Client: The target is a putative helix-turn-helix domain protein from Sporomusa: MATFQERFNMLFDDSDLSQEEFGAKVGASKFQIFNWRSGRGEPDSEMMKVIAKTFKVNSSWLLGETDIKTPFDAETALTPGEISPADLALIRKFKSLSPSKQKAIEILTSDNEQSAAIDK

The starting binder is this miniprotein: SKLERMRAELQKKQDAADAAMVERDGLANKLLAGPDDQDVLDALLKIQDKASKMYDDMEKTLNAILAEEKQ

Folding the sequences together gives this model.
Amino acid sequence: MATFQERFNMLFDDSDLSQEEFGAKVGASKFQIFNWRSGRGEPDSEMMKVIAKTFKVNSSWLLGETDIKTPFDAETALTPGEISPADLALIRKFKSLSPSKQKAIEILTSDNEQSAAIDK
Amino acid sequence: SKLERMRAELQKKQDAADAAMVERDGLANKLLAGPDDQDVLDALLKIQDKASKMYDDMEKTLNAILAEEKQ
Repeated sequence: MATFQERFNMLFDDSDLSQEEFGAKVGASKFQIFNWRSGRGEPDSEMMKVIAKTFKVNSSWLLGETDIKTPFDAETALTPGEISPADLALIRKFKSLSPSKQKAIEILTSDNEQSAAIDK
Repeated sequence: SKLERMRAELQKKQDAADAAMVERDGLANKLLAGPDDQDVLDALLKIQDKASKMYDDMEKTLNAILAEEKQ
């Protein structure tokens, strides 16, 4: 079975996107894209679903768990209109922060999972 | 082997990039914990740009590794 790294690189190469452009489509930083391409970690389960949906592949295929690339588990669309009241409150809090603090949060949260795995 | 040397080169660059990312995160945390210090923000943006350029350079090495693996 191919690894996630191998299958992710297939998607990345087929996309003809830069790392920054690919990241923008799934909500990941170019640093995260590089790390996944180089084998330094894997997306969490939610990000894995986003990648699979965006590029129309089976999430189990992307993980290397099956050879069946076409989506079996195509879920009902995750619509942007499903923002909860708690999520709306968080968004308002974020927007009330100064621009400098918003930037710091954006940087800190964009790739922390991979950075923590690498820091050893 | 050629691949082993290329992977060692990438690892060396990655180690330097990891140090830059630690510095970046330190500055971001300092900014969040304290006042809106313009000097801290400027330093944060500078190190973010440096890290971005380090990753662009590493991508060249990664692409060479992936191409060599296809042979």

Where do they meet?

Consultant: The binder's two helices span two target patches. One has aromatic Phe31 and Phe34, bordered by charged Lys30, Arg37 and Arg40. The other is a helical stretch from Ser100 to Asp111, including nonpolar Ala104, Ile107 and Leu108. Every structure and outcome here is computed, not measured. Each mutant is compared with the parent sequence, the best binder up to that point.

Client: Binder Leu32 packs against target Lys101, Ala104 and Ile105, and binder Leu62 against target Phe34, Arg37 and Ser38. What would you expect from Leu32Trp with Leu62Tyr?

Consultant: Probably weaker binding. Trp32 reaches target Leu97 and Leu108 but leaves Ala104, while Tyr62 adds hydrogen bonds to target Gln5 and the Arg37 backbone. Binder Asp36 loses its salt bridge to target Lys101, so the larger rings may disturb the surrounding fit.

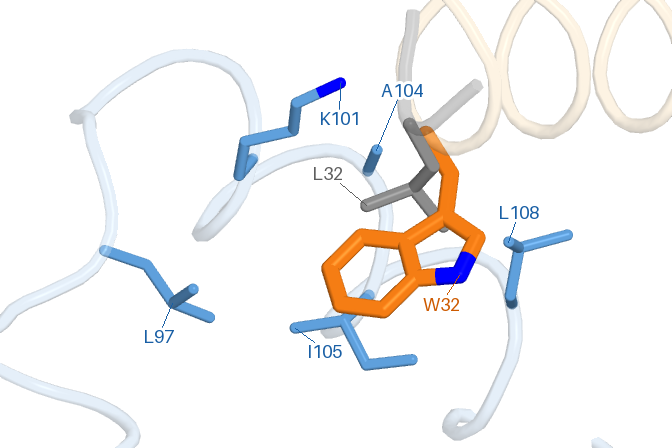
Leu32Trp beside target Lys101, Ala104 and Ile105, with the old side chain gray, the new one orange and target residues blue. Each close-up shows one of several predicted models, with close polar atoms joined by dashes; the description keeps to bonds found in a majority of the models.

Client: Binder Arg24 touches target Ile107 and pairs with Asp111; binder Glu59 touches target Gln19 and Phe34 and pairs with Arg37. Arg24Lys with Glu59Asn: keep or toss?

Consultant: Toss; predicted binding is far worse, with no reliable placement on the target. Lysine stays positive, but asparagine is short and neutral, so a lost salt bridge to Arg37 is a plausible cause.

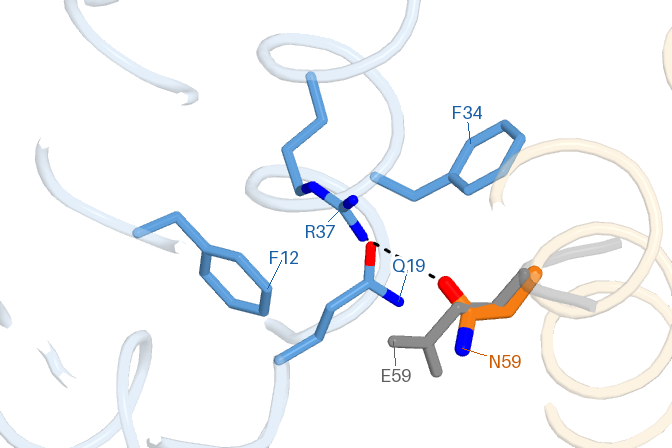
Glu59Asn with target Gln19, Phe34 and Arg37.

Client: Binder Asp25 rests on target Leu108, and binder Leu45 on target Lys103. What do Asp25Glu and Leu45Val do?

Consultant: They strengthen predicted binding, and both enter the parent sequence. Each keeps its partner. Elsewhere, binder Gln14 gains a hydrogen bond to target Arg40, binder Leu32's backbone gains one to target Lys101, and binder Ala51 meets target Phe31. The binder may settle better overall, though neither edit can be credited alone.

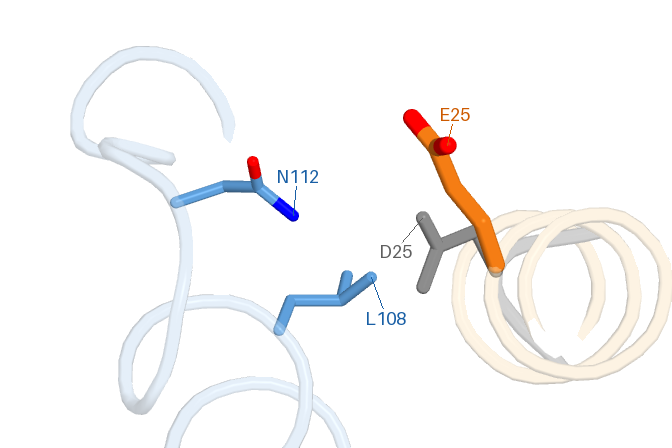
Asp25Glu near target Leu108 and Asn112.

Client: Binder Glu25 now lies on target Leu108, and binder Leu62 still on target Phe34, Arg37 and Ser38. How would Glu25Ala with Leu62Phe affect binding?

Consultant: Probably weaken it greatly; no convincing complex emerges. Alanine may fall short of Leu108, or phenylalanine may fit leucine's place poorly.

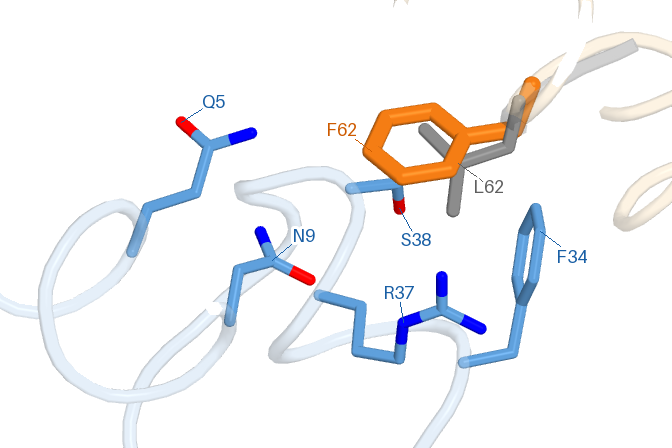
Leu62Phe among target Phe34, Arg37 and Ser38.

Client: Binder Asp18 forms a salt bridge with target Arg40, and binder Met58 packs against target Phe34. Keep or toss Asp18Glu with Met58Ser?

Consultant: Toss; modelled binding falls sharply and the pose becomes uncertain. Glutamate preserves the charge, while small, polar serine probably cannot cover Phe34 as methionine does.

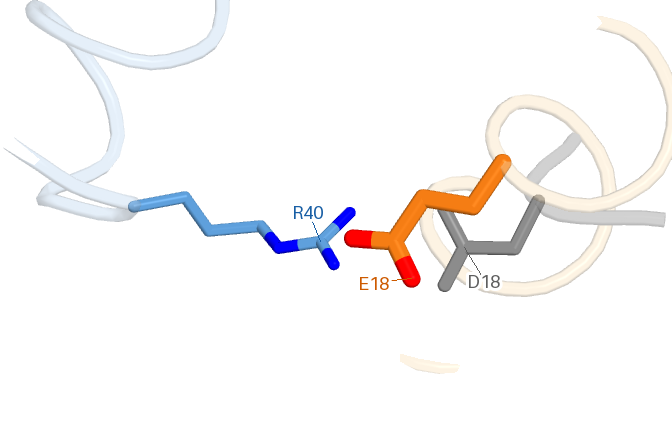
Asp18Glu by target Arg40, overlaid on the parent's pose.

Client: Binder Met21 lies against target Phe31; binder Glu59 contacts target Gln19 and Arg37. What do Met21Gln and Glu59Lys do?

Consultant: They weaken predicted binding severely, leaving no dependable pose. Lysine would face positive Arg37 with a like charge, and glutamine would put a polar group against Phe31. Either could be costly.

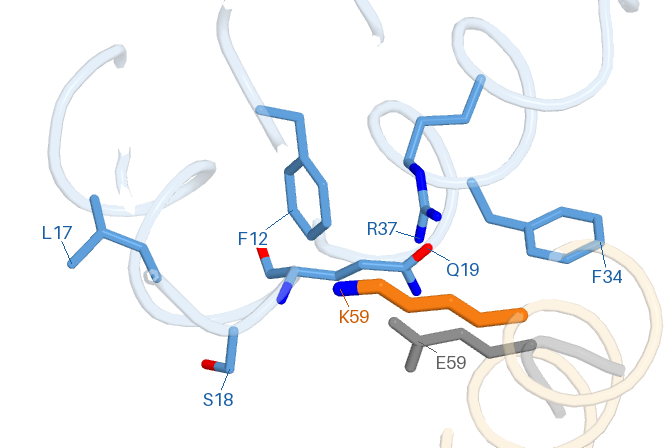
Glu59Lys near target Gln19 and Arg37, overlaid on the parent's pose.

Client: Binder Gln14 hydrogen-bonds to target Arg40, and binder Leu41 sits against target Ser100. What would you expect of Gln14Ala with Leu41Gln?

Consultant: Probably much weaker binding, as the model cannot place this mutant with confidence. Alanine cannot make that side-chain hydrogen bond, and glutamine may pack less well than leucine.

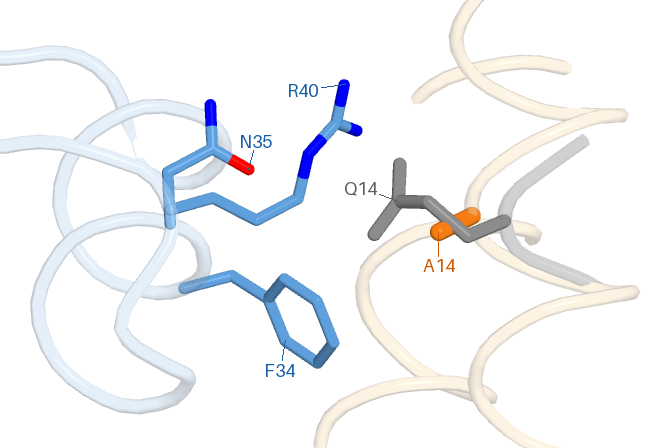
Gln14Ala near target Phe34 and Arg40, overlaid on the parent's pose.

Client: Binder Met58 covers target Phe34, while binder Leu66 only grazes target Asn9 and Arg37. Met58Phe with Leu66Ile: keep or toss?

Consultant: Toss; computed binding is far poorer, and the docking is unresolved. Both edits stay hydrophobic, so shape may matter: a rigid ring cannot bend around Phe34 like methionine.

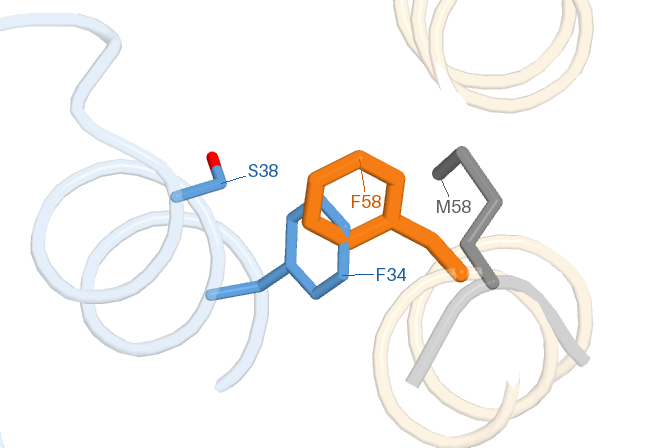
Met58Phe by target Phe34 and Ser38, overlaid on the parent's pose.

Client: Binder Leu10 just brushes target Phe34, which binder Leu62 packs against. What do Leu10Glu and Leu62Val do?

Consultant: They greatly weaken predicted binding, with no trustworthy pose. Valine has less reach and suits helices less, and glutamate brings charge near an aromatic surface; either might contribute.

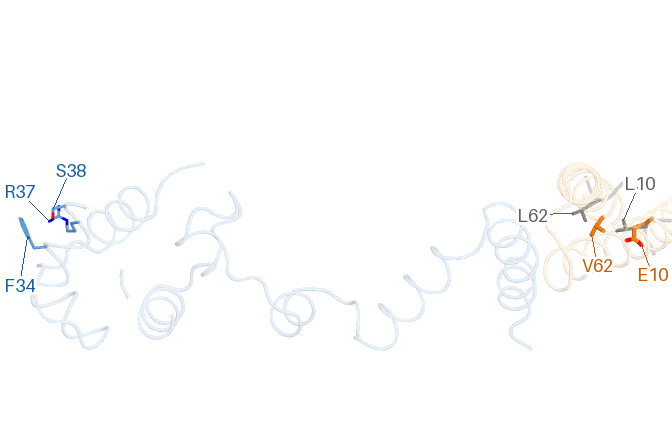
Leu62Val and Leu10Glu with target Phe34, Arg37 and Ser38.

Client: Binder Ser52 hydrogen-bonds to target Lys30. What should I expect from Ser52Gly together with Leu62Phe, at the Phe34 patch?

Consultant: Probably a large loss of binding, without a settled pose. Glycine removes the hydroxyl and may loosen the helix. Leu62Phe has now fared badly with two different partners, which casts suspicion on it without isolating it.

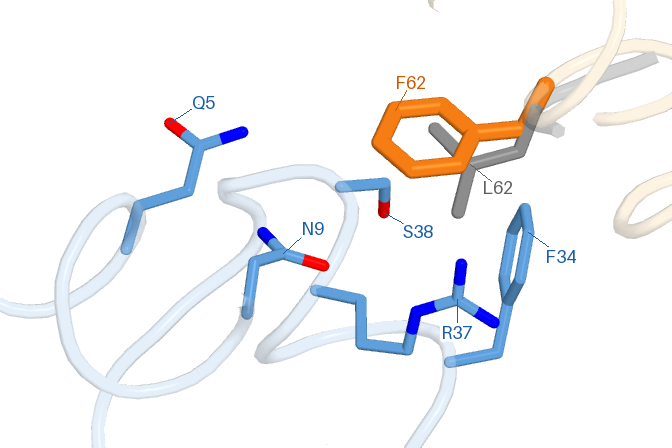
Leu62Phe with target Asn9, Phe34, Arg37 and Ser38.

Client: Binder Leu32 contacts target Lys101 and Ile105. Binder Asp36, in the loop, hydrogen-bonds to target Ser98 and Ser100 and pairs with Lys101. Keep or toss Leu32Trp with Asp36Leu?

Consultant: Toss; expected binding is far worse, and no clear arrangement is found. Trp32 allowed a pose earlier, so a greasy leucine among these polar partners may add to the trouble.

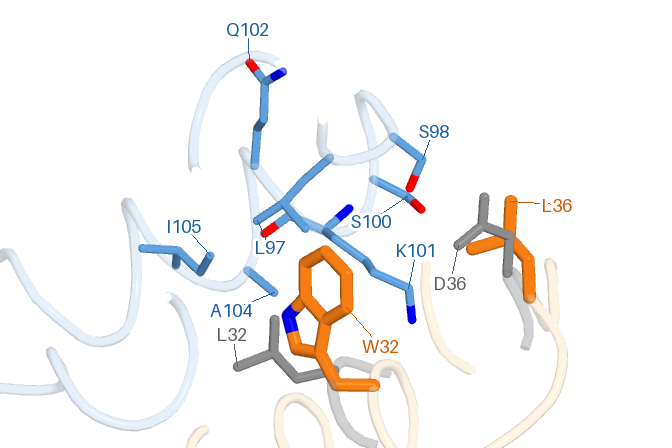
Leu32Trp and Asp36Leu near target Ser98, Ser100, Lys101 and Ile105, overlaid on the parent's pose.

Client: Binder Leu41 touches target Ser100, and binder Met58 target Phe34. What do Leu41Tyr and Met58Leu do?

Consultant: They weaken modelled binding drastically, and the placement is unreliable. Tyrosine may crowd Ser100, or branched leucine may fit Phe34 less well than methionine.

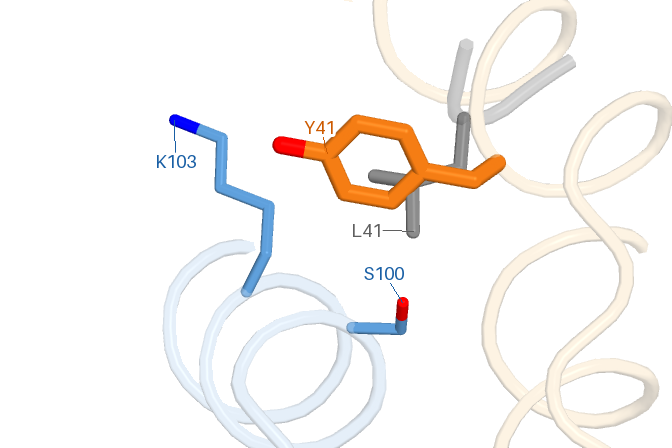
Leu41Tyr beside target Ser100 and Lys103.

Client: Binder Gln14 and Asp18 both engage target Arg40. What would Gln14Met with Asp18Lys do to binding?

Consultant: Probably weaken it a great deal; no credible pose remains. Arg40 would lose a hydrogen-bond partner and face a positive charge in place of a negative one, a likely source of repulsion.

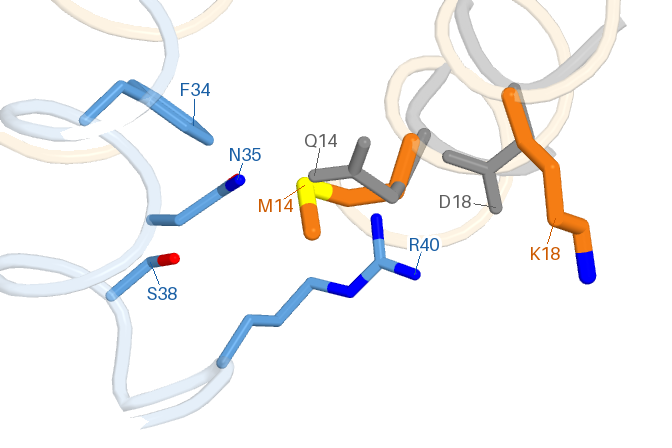
Gln14Met and Asp18Lys near target Arg40, overlaid on the parent's pose.

Client: Binder Asp36 bonds with target Ser98, Ser100 and Lys101, while binder Gln48 lightly touches target Phe31 and Ile107. Asp36Gln with Gln48Asn: keep or toss?

Consultant: Keep; predicted binding improves, and both join the parent sequence. Asn48 packs against Ile107, but Gln36 only skims the serines. Its salt bridge is gone, as are backbone hydrogen bonds from binder Leu31 and Leu32 to target Lys101. The contacts don't readily explain the gain, though those bonds appear dispensable.

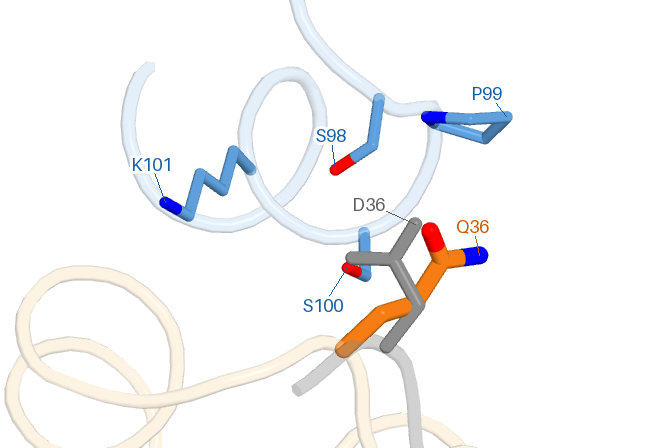
Asp36Gln near target Ser98, Ser100 and Lys101.

Client: Binder Leu32 packs against target Lys101, Ala104 and Ile105; binder Tyr55 spans target Phe31 and Phe34. What do Leu32Ile and Tyr55His do?

Consultant: They sharply weaken predicted binding and leave the pose in doubt. Smaller, more polar histidine may cover the two rings poorly, and isoleucine's branching may also hurt.

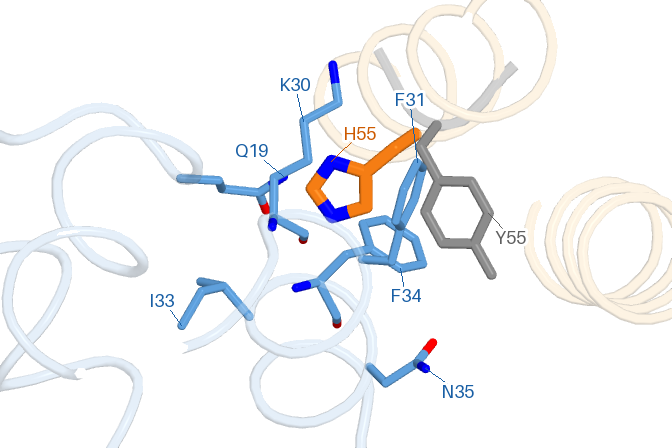
Tyr55His by target Phe31 and Phe34, overlaid on the parent's pose.

Client: Binder Glu59 hydrogen-bonds to target Gln19 and pairs with Arg37, next to binder Leu62 on target Phe34. What would you expect from Glu59Tyr with Leu62Met?

Consultant: Probably far weaker binding, with no firm placement. This is another replacement of Glu59 that removes the negative charge facing Arg37, though methionine may share the blame.

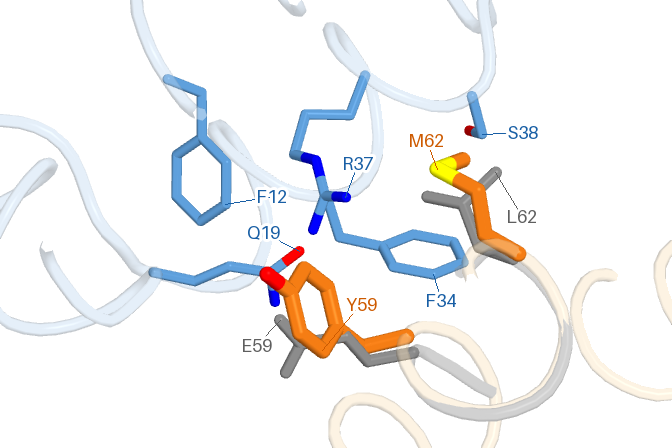
Glu59Tyr and Leu62Met with target Gln19, Phe34 and Arg37, overlaid on the parent's pose.

Client: Binder Leu31 lies on target Ser100 and Ala104, and binder Leu62 on target Phe34, Arg37 and Ser38. Keep or toss Leu31Phe with Leu62Ala?

Consultant: Toss; computed binding drops steeply, and the complex is ill-defined. Phenylalanine may crowd one patch while alanine leaves a gap at the other.

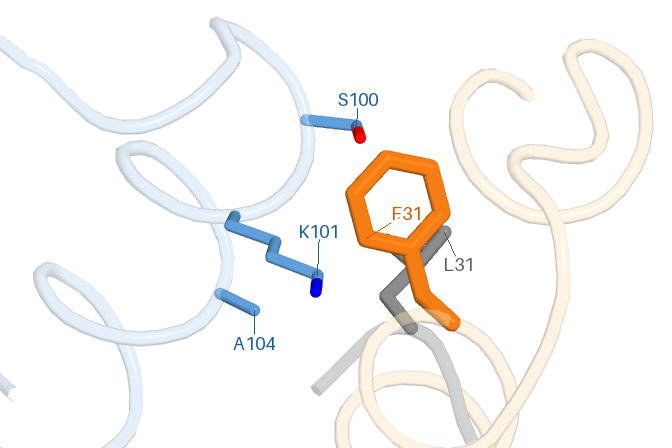
Leu31Phe near target Ser100 and Ala104, overlaid on the parent's pose.

Client: Binder Gln14 packs against target Arg40, and binder Asn63 hydrogen-bonds to target Arg37. What do Gln14Met and Asn63Ser do?

Consultant: They weaken predicted binding greatly. Yet Met14 touches both Arg40 and target Phe34, and Ser63 retains a hydrogen bond to Arg37, so the contacts leave this loss unexplained.

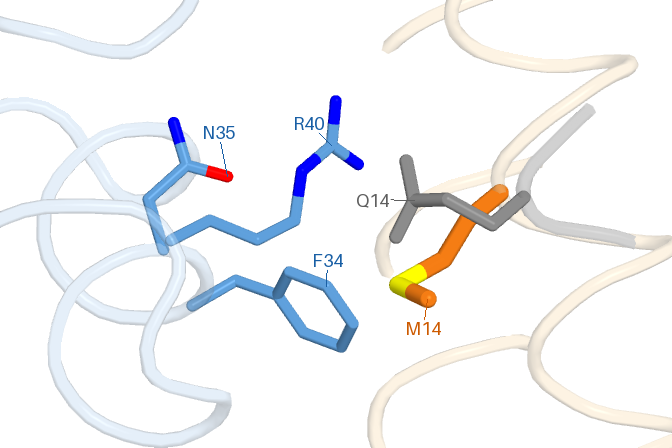
Gln14Met with target Phe34, Asn35 and Arg40.

Client: Which design comes out best?

Consultant: The one carrying Asp25Glu, Asp36Gln, Leu45Val and Gln48Asn. It is predicted to bind far better than the start, with a confidently modelled interface.

Its sequence is: SKLERMRAELQKKQDAADAAMVEREGLANKLLAGPQDQDVLDALVKINDKASKMYDDMEKTLNAILAEEKQ

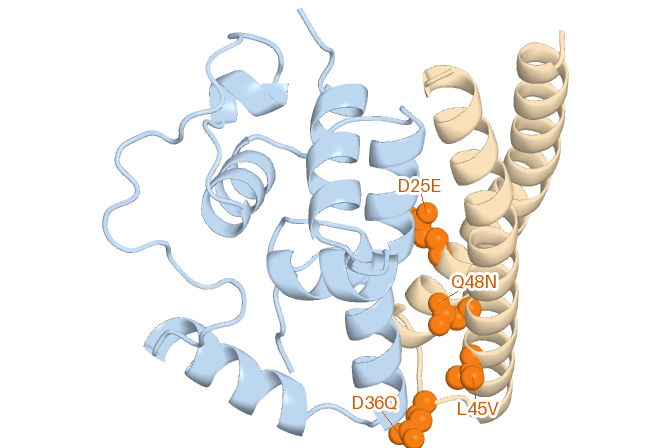
The final complex, target pale blue and binder pale orange, with side chains changed from the start as orange spheres.

Client: What does this target want from a binder?

Consultant: The predictions favor well-fitted nonpolar cover on both patches. Binder Met21, Tyr55, Met58 and Leu62 cover target Phe31 and Phe34, while binder Ala28, Leu31, Leu32, Leu41 and Leu44 lie along the helix from target Ser100 to Leu108.

Around these, they favor complementary charges: binder Asp18, Asp56 and Glu59 face target Arg40, Lys30 and Arg37, and binder Arg24 and Lys70 face target Asp111 and Asp13. Polar Gln14, Ser52 and Asn63 on the binder complete the rim.

They favor leaving Met58, Glu59 and Leu62 alone, and avoiding positive charges opposite the target's arginines or larger rings in place of the interface leucines. The gains come from modest changes at binder positions 25, 36, 45 and 48. Since all edits come in pairs, each position's preference remains an inference.